The target is a helix-turn-helix transcriptional regulator from Eubacteriales.

Target sequence: MRYYEKIREIREDRGYTQQQIADILCVGQRTYSDYESGKTRIPLESAMLLARFYNVSLDYLVGITECAYPYPKTK

Starting antibody Fv, numbered sequentially along each chain: VH: EVQLVESGGGLVQPGGSLRLSCAASGFTDPIYRTHWVRQAPGKGLEWVAEFLNVLESTYYADSVKGRFTISADTSKNTAYLQMNSLRAEDTAVYYCARIVINTGSLLIIIAMQYWGQGTLVTVSS VL: DIQMTQSPSSLSASVGDRVTITCRASQSDPNFFAWYQQKPGKAPKLLIYSATNLQSGVPSRFSGSRSGTDFTLTISSLQPEDFATYYCQQRSGHTITFGQGTKVEIK

Predicted complex (target, then binder):
Amino acid sequence: MRYYEKIREIREDRGYTQQQIADILCVGQRTYSDYESGKTRIPLESAMLLARFYNVSLDYLVGITECAYPYPKTK
Amino acid sequence: EVQLVESGGGLVQPGGSLRLSCAASGFTDPIYRTHWVRQAPGKGLEWVAEFLNVLESTYYADSVKGRFTISADTSKNTAYLQMNSLRAEDTAVYYCARIVINTGSLLIIIAMQYWGQGTLVTVSS
Amino acid sequence: DIQMTQSPSSLSASVGDRVTITCRASQSDPNFFAWYQQKPGKAPKLLIYSATNLQSGVPSRFSGSRSGTDFTLTISSLQPEDFATYYCQQRSGHTITFGQGTKVEIK
């Protein structure tokens, strides 16, 4: 599974629309759709925002781990 | 009851400095973004600065870039606007505004949901 | 620079009238689009977020719509408490821009 497919899966599992997540990231819905399809690489700051919004680790967000439990935060 | 209270406004001479504070209370949802928006007497709203609380990123309107600094102290639930090299055209009521997000909800409101009462800054000889 | 054209700059209306205020965005895909109400001496109040969604506690006579880059705030039947100034707002990148405002006055 590619990292952007994992990001899409998490959004769908949580029940959010692409427009809602685009609003979180302060981008247009088309731009966010391009992130989820792999047409445009998601910026690191946007990925960090998503991980914090979904309350998951960055590793889980991009599919490096299948562990659903969040890591301890530095803060 | 959620509340934002600005303070620190006053009369200052051109070239002077002021620090505005925005104290938040009663919020149960995580703070997502903090804004300062100003309104000159008899004029419309003008966005000034934004703080992205979770990543501590800062953004500024061109009219204040290099002169103003937005910051926040999470432990005090307070945001600040440090205003340096003040000019007559900076005279305005300064509002703080906040965006919060409930991560356990499908309701997502990305707009300035909460506003303080404003604090007046007057820059005059 | 992102520009928004808000019209009209002022209008006079009677209680019960249908009032329409329009903002035209200069960008083809603006975000953060919202409408605010401001009464004299008070802070702005959020009415509409994401162009069409009514904020909690706002009367249902307020509605927002979008057609391309044209955004509209409608008050279906004006009430005495609706005499105020209305602002649209958008975001492009990291820049937030308000419309110049529409003052709605009692006739």
């Amino acid at each position: 599974m590619r990292y952007y497919e994992k990001i899409r899966e998490i959004r769908e599992d949580r029940g959010y629309t692409q427009q809602q997540i685009a609003d979180i990231l302060c981008v247009g819905q088309r731009t966010y759709s391009d992130y989820e399809s792999g047409k445009t690489r998601i910026p690191l700051e946007s990925a960090m925002l998503l991980a914090r919004f979904y309350n998951v680790s960055l590793d889980y967000l991009v599919g490096i781990t299948e562990c659903a439990y969040p890591y301890p935060k530095t803060k | 009851e959620v509340q934002l209270v600005e303070s620190g406004g006053g009369l200052v001479q051109p070239g002077g400095s002021l620090r505005l504070s925005c104290a938040a209370s009663g919020f149960t949802d995580p703070i997502y973004r903090t804004h300062w928006v100003r309104q000159a007497p008899g004029k419309g709203l003008e966005w000034v600065a934004e703080f992205l609380n979770v990543l501590e990123s800062t953004y500024y309107a061109d009219s204040v870039k290099g002169r103003f600094t937005i910051s926040a102290d999470t432990s005090k639930n307070t945001a600040y606007l440090q205003m340096n090299s003040l000019r007559a055209e900076d005279t305005a009521v300064y509002y703080c505004a906040r965006i919060v997000i409930n991560t356990g909800s499908l309701l997502i409101i990305i707009a300035m949901q909460y506003w303080g009462q404003g604090t007046l800054v007057t820059v005059s000889s | 620079d992102i520009q928004m054209t808000q019209s009209p700059s002022s209008l006079s209306a009677s209680v019960g009238d249908r009032v329409t205020i329009t903002c035209r965005a200069s960008q083809s895909d603006p975000n953060f689009f919202a409408w605010y109400q401001q009464k004299p001496g008070k802070a702005p109040k959020l009415l509409i977020y994401s162009a069409t969604n009514l904020q909690s506690g706002v009367p249902s006579r307020f509605s927002g719509s979008r057609s391309g880059t044209d955004f509209t705030l409608t008050i279906s039947s004006l009430q005495p408490e609706d005499f105020a100034t209305y602002y649209c707002q958008q975001r492009s990148g990291h820049t937030i821009t308000f419309g110049q405002g529409t003052k709605v006055e009692i006739k």

Every structure and outcome here is computed, and none is measured.

## Variant 1: heavy position 55

Heavy Leu55 rests against target Met48 and Leu49. Would changing leucine 55 to aspartate make the starting design, the first template, hold on more firmly?

No, it is predicted to hold about as firmly, and the template stays. The antibody adopts a different pose, where Asp55 touches target Val27 and Thr31 and hydrogen-bonds to Thr31 and the Gly28 backbone. These polar partners may offset the lost hydrophobic contact.

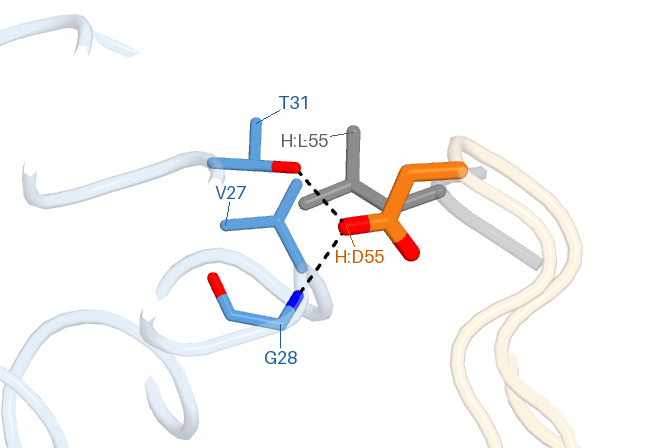
Heavy leucine 55 (gray) to aspartate (orange) with target Val27, Gly28 and Thr31 (blue), the old binder laid onto the new pose. Throughout, dashed lines are the polar contacts of just the one model drawn; the discussion ignores those that don't recur across predictions.

## Variant 2: light position 29

Light Asp29 just grazes target Gly28. How does changing aspartate 29 to histidine affect affinity?

Predicted affinity decreases, and the edit is dropped. His29 sits against Gly28, and light Asn31 gains a hydrogen bond to target Asp23. However, heavy Leu52 and Ile110 lose touch with target Leu49 and Ile24, respectively, which may outweigh those gains.

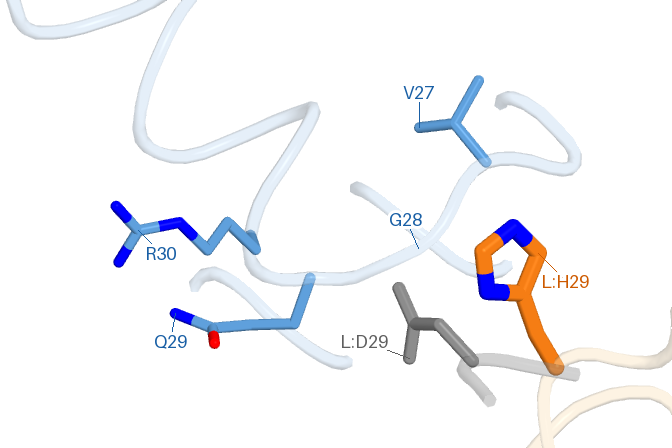
Light aspartate 29 to histidine, beside target Val27, Gly28, Gln29 and Arg30.

## Variant 3: heavy position 106

Heavy Leu106, in CDR-H3, lies against target Gly15 and Tyr16, and its backbone hydrogen-bonds to target Gln20. Would changing leucine 106 to asparagine hurt the grip?

Yes, modelled binding weakens greatly, so leucine stays. No reliable pose emerges. A small polar amide is probably a poor substitute for leucine's hydrophobic surface beside the tyrosine.

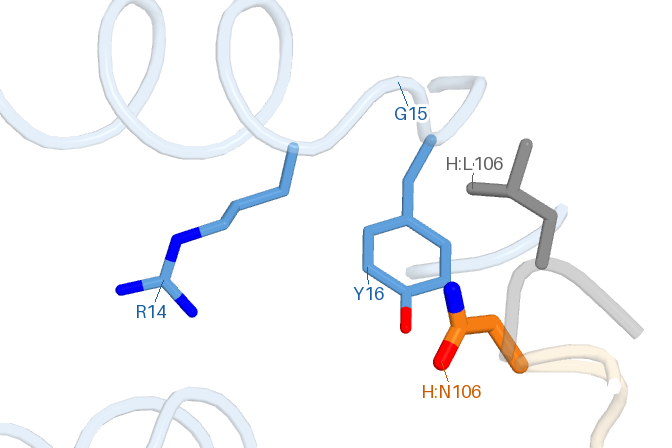
Heavy leucine 106 to asparagine, with target Arg14, Gly15 and Tyr16.

## Variant 4: heavy position 110

Heavy Ile110 contacts Asp23 and Ile24 on a target helix. What happens to binding on changing isoleucine 110 to tryptophan?

It is predicted to fall sharply, and the template is unchanged. The antibody cannot be placed with confidence, possibly because the bulky indole does not fit where isoleucine meets the helix.

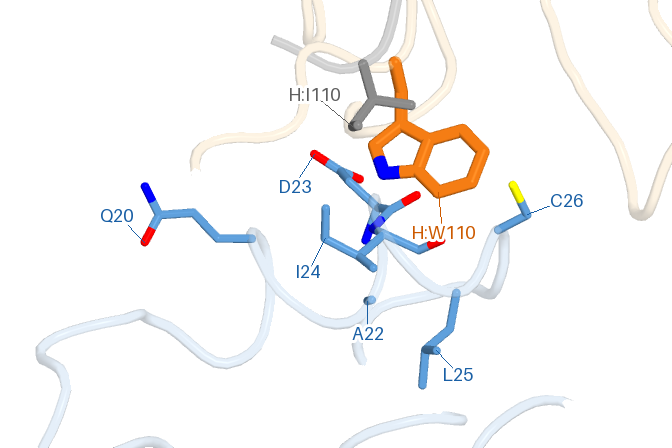
Heavy isoleucine 110 to tryptophan, laid onto the earlier pose near target Asp23, Ile24 and their neighbours.

## Variant 5: light position 92

Light Ser92, in CDR-L3, has no lasting contact with the target. Would changing serine 92 to tyrosine give a firmer hold?

No, the computed hold is far weaker, and serine remains. With no dependable pose, contacts do not explain the loss. A large ring might disturb the loop, including neighbouring light Arg91, which touches target Cys26.

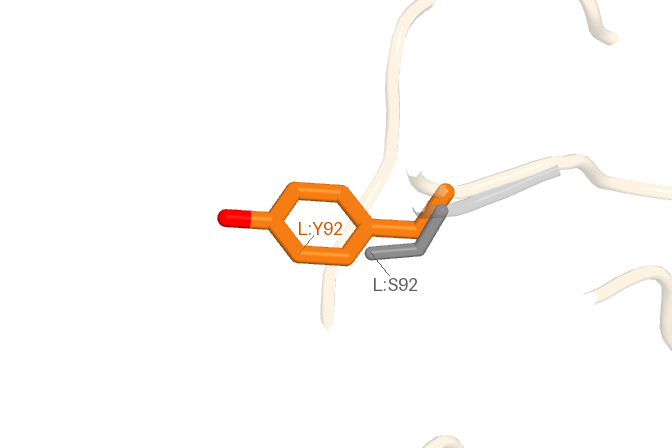
Light serine 92 to tyrosine, laid onto the earlier pose, with no target residue close enough to draw.

## Variant 6: heavy position 57

Heavy Ser57, in CDR-H2, hydrogen-bonds to target Glu45. What does changing serine 57 to lysine do to affinity?

Predicted affinity drops steeply, so the edit is discarded. Although lysine could in principle pair with glutamate, no convincing pose forms. Its long side chain may not fit a gap that serine already spans.

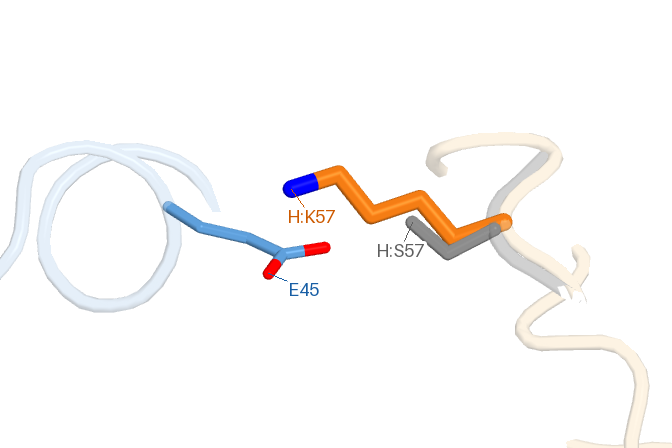
Heavy serine 57 to lysine, laid onto the earlier pose beside target Glu45.

## Variant 7: light position 32

Light Phe32, in CDR-L1, leans on target Cys26. Would changing phenylalanine 32 to tyrosine loosen the grip?

No, it is predicted to improve it, and this variant becomes the template. Tyr32 lies against target Asp23 instead, while heavy Ile110 loses contact with target Ile24. A hydroxyl-bearing ring may suit the polar surroundings of Asp23, though no new hydrogen bond appears.

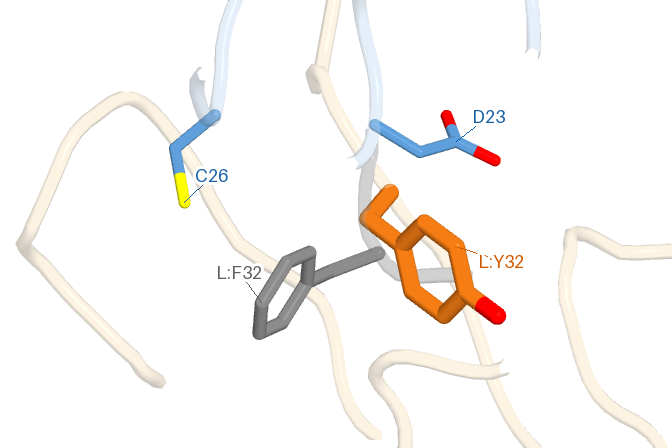
Light phenylalanine 32 to tyrosine, with target Asp23 and Cys26.

## Variant 8: heavy position 56

Heavy Glu56 makes no consistent target contact. How does binding respond to changing glutamate 56 to aspartate?

It is expected to stay put, and the template keeps glutamate. Asp56 finds no steady partner either, so shortening the side chain while keeping its charge probably matters little.

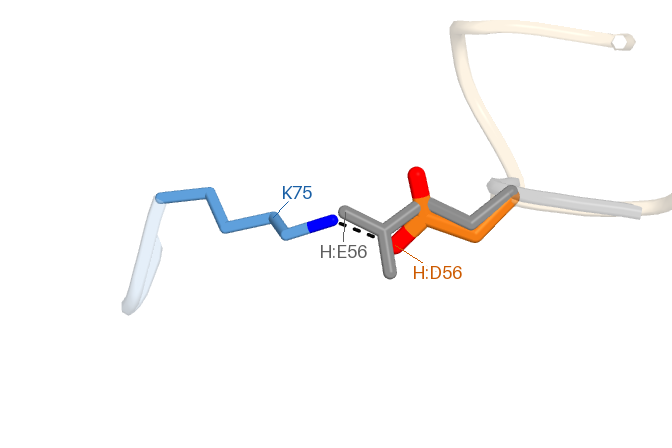
Heavy glutamate 56 to aspartate, with target Lys75.

## Variant 9: heavy position 55

Heavy Leu55 still touches target Met48 and Leu49. Would the antibody hold more firmly after changing leucine 55 to glutamine?

No, it is predicted to hold less firmly, and leucine is retained. The pose shifts, with Gln55 against target Glu45 and Leu49, and heavy Ile31 reaching target Leu49, Arg52 and Phe53. Heavy Tyr32 and Leu52 lose their respective contacts with target Ile24 and Leu49. Glutamine may weaken the hydrophobic patch without the compensating hydrogen bonds that aspartate finds in its different pose.

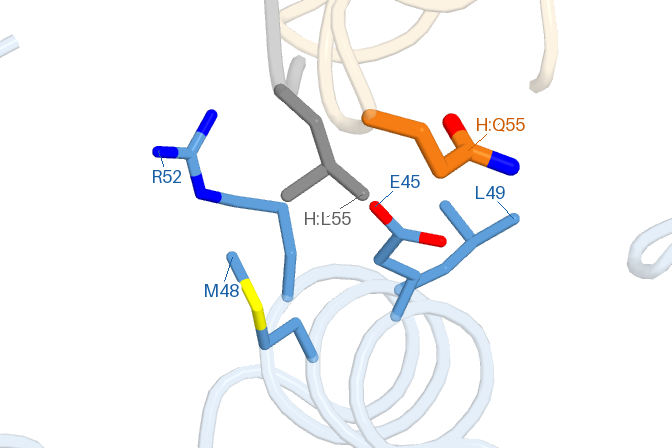
Heavy leucine 55 to glutamine, with target Glu45, Met48, Leu49 and Arg52.

## Variant 10: heavy position 107

Heavy Leu107 has no stable contact with the target. What is the effect on affinity of changing leucine 107 to isoleucine?

Computed affinity decreases greatly, and the edit is left behind. The pose is uncertain, and contacts offer no explanation. Branching closer to the backbone might distort CDR-H3 between heavy Leu106 and Ile108, which both touch the target.

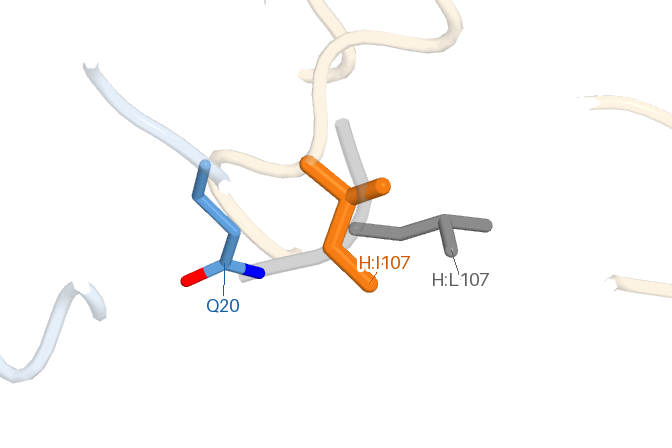
Heavy leucine 107 to isoleucine, laid onto the earlier pose near target Gln20.

## Variant 11: light position 32

Light Tyr32 sits against target Asp23. Would changing tyrosine 32 to histidine hurt the grip?

Yes, predicted binding is much weaker, so tyrosine stays. His32 still touches Asp23 and adds a hydrogen bond to its backbone, while light Asn31 trades target Val27 for Gln19 and Asp23. But light Asp29 now approaches target Asp23, and heavy Ile108 leaves target Phe53. Charge repulsion and lost packing plausibly cost more than the bond returns.

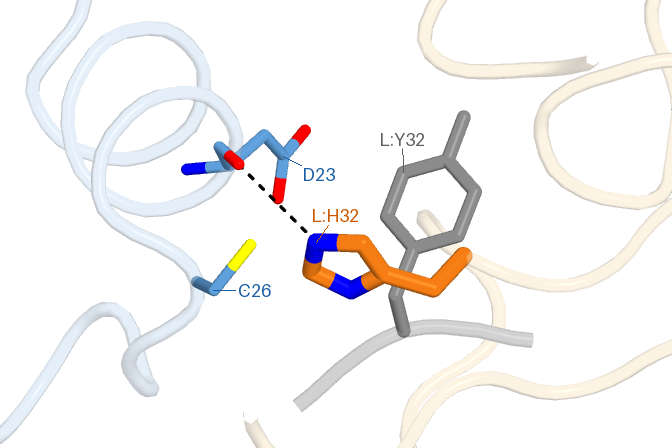
Light tyrosine 32 to histidine, with target Asp23 and Cys26.

## Variant 12: light position 31

Light Asn31 touches Cys26 and Val27 in a target loop. What happens to binding on changing asparagine 31 to lysine?

It is predicted to go down a long way, and asparagine is kept. No trustworthy pose results. A long, charged side chain may be hard to accommodate against these largely nonpolar residues.

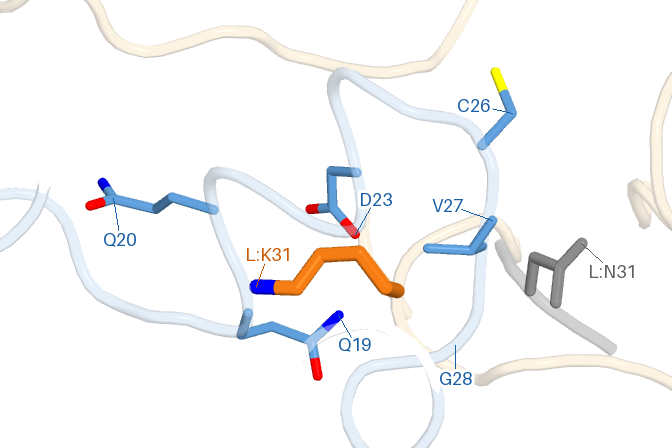
Light asparagine 31 to lysine, laid onto the earlier pose near target Asp23, Cys26, Val27 and their neighbours.

## Variant 13: heavy position 54

The backbone of heavy Val54 hydrogen-bonds to target Arg52. Would changing valine 54 to proline tighten the hold?

No, the modelled hold is far looser, and the template stands. The complex has no reliable pose. Proline restricts the backbone and lacks an amide hydrogen, so it may disrupt the CDR-H2 shape that supports this bond.

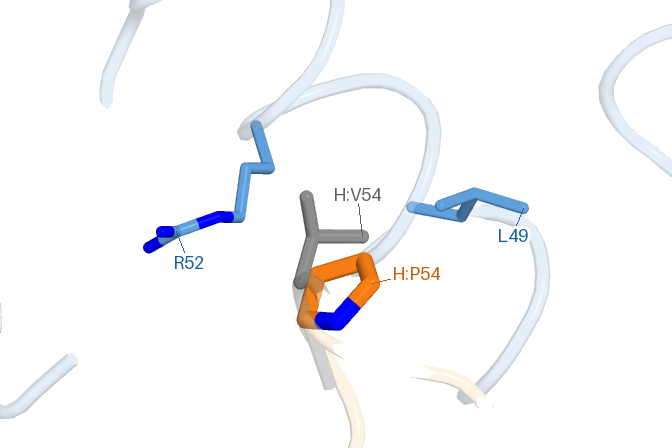
Heavy valine 54 to proline, with target Leu49 and Arg52.

## Variant 14: heavy position 29

Heavy Asp29, in CDR-H1, has no regular partner on the target. How does changing aspartate 29 to proline affect affinity?

Predicted affinity increases greatly, making this the new template. Pro29 has no steady contact either, but heavy Ile31 now meets target Arg52 and Phe53, and heavy Arg33 hydrogen-bonds to the backbone of target Ile24. Heavy Tyr32 gives up its bond and packing with Ile24, and heavy Ser57 its bond to target Glu45. Proline probably acts indirectly, favoring a loop shape that presents its neighbours better.

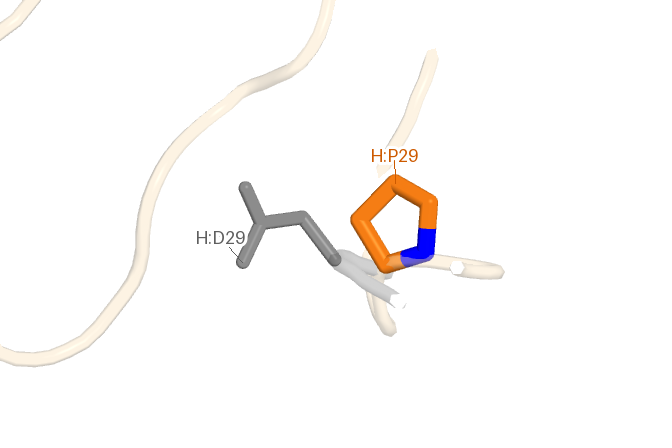
Heavy aspartate 29 to proline, the old binder laid onto the new pose, with no target residue close enough to draw.

## Variant 15: heavy position 103

Heavy Thr103 rests on target Phe53. Would changing threonine 103 to arginine weaken the grip?

No, binding is expected to hold steady, and threonine stays. Arg103 keeps the Phe53 contact, touches target Asn55, and hydrogen-bonds to both Asn55 and the backbone of target Arg52. The cost of ordering and desolvating a long, charged side chain may cancel these gains.

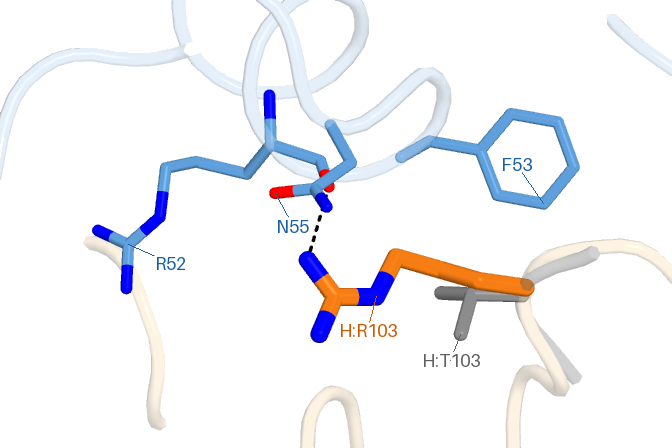
Heavy threonine 103 to arginine, with target Arg52, Phe53 and Asn55.

## What does this target want from a binder?

The best design, variant 14, carries light phenylalanine 32 to tyrosine and heavy aspartate 29 to proline. Its interface is confidently modelled, and it is predicted to bind far better than the start.

Its sequence: VH: EVQLVESGGGLVQPGGSLRLSCAASGFTPPIYRTHWVRQAPGKGLEWVAEFLNVLESTYYADSVKGRFTISADTSKNTAYLQMNSLRAEDTAVYYCARIVINTGSLLIIIAMQYWGQGTLVTVSS VL: DIQMTQSPSSLSASVGDRVTITCRASQSDPNYFAWYQQKPGKAPKLLIYSATNLQSGVPSRFSGSRSGTDFTLTISSLQPEDFATYYCQQRSGHTITFGQGTKVEIK

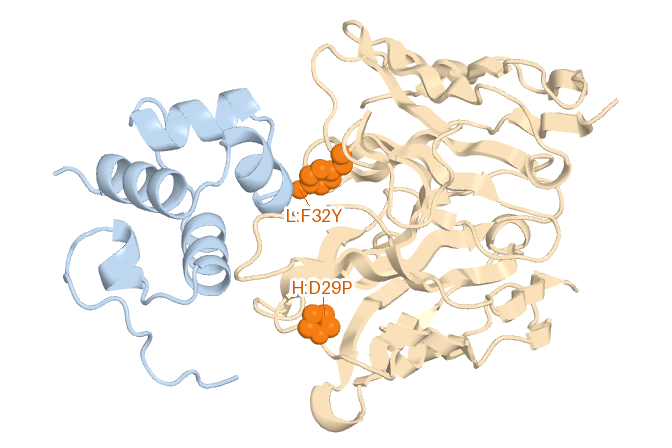
The final complex, with the target pale blue, the binder pale orange and the side chains that differ from the start as orange spheres.

The predictions favor aliphatic heavy-chain residues over the target's hydrophobic surface. Heavy Ile101, Leu106, Ile108 and Ile110 together cover target Tyr16, Ile24 and Phe53. Heavy Leu52 and Leu55 meet target Leu49, and heavy Ile31 meets target Arg52 and Phe53. Hydrogen bonds from the heavy backbone at 54, 105 and 106, and from heavy Arg33, accompany this packing, while proline at heavy 29 appears to help through loop shape. On the light chain, the predictions prefer Tyr32 against target Asp23 and a compact Asn31 by target Val27, with Arg91 and His94 touching target Cys26.

They argue against polar amides at heavy 55 and 106, large rings at heavy 110 and light 92, lysine at heavy 57 and light 31, histidine at light 29 and 32, and proline at heavy 54. Even heavy 107, with no steady target contact, is predicted to need leucine rather than isoleucine.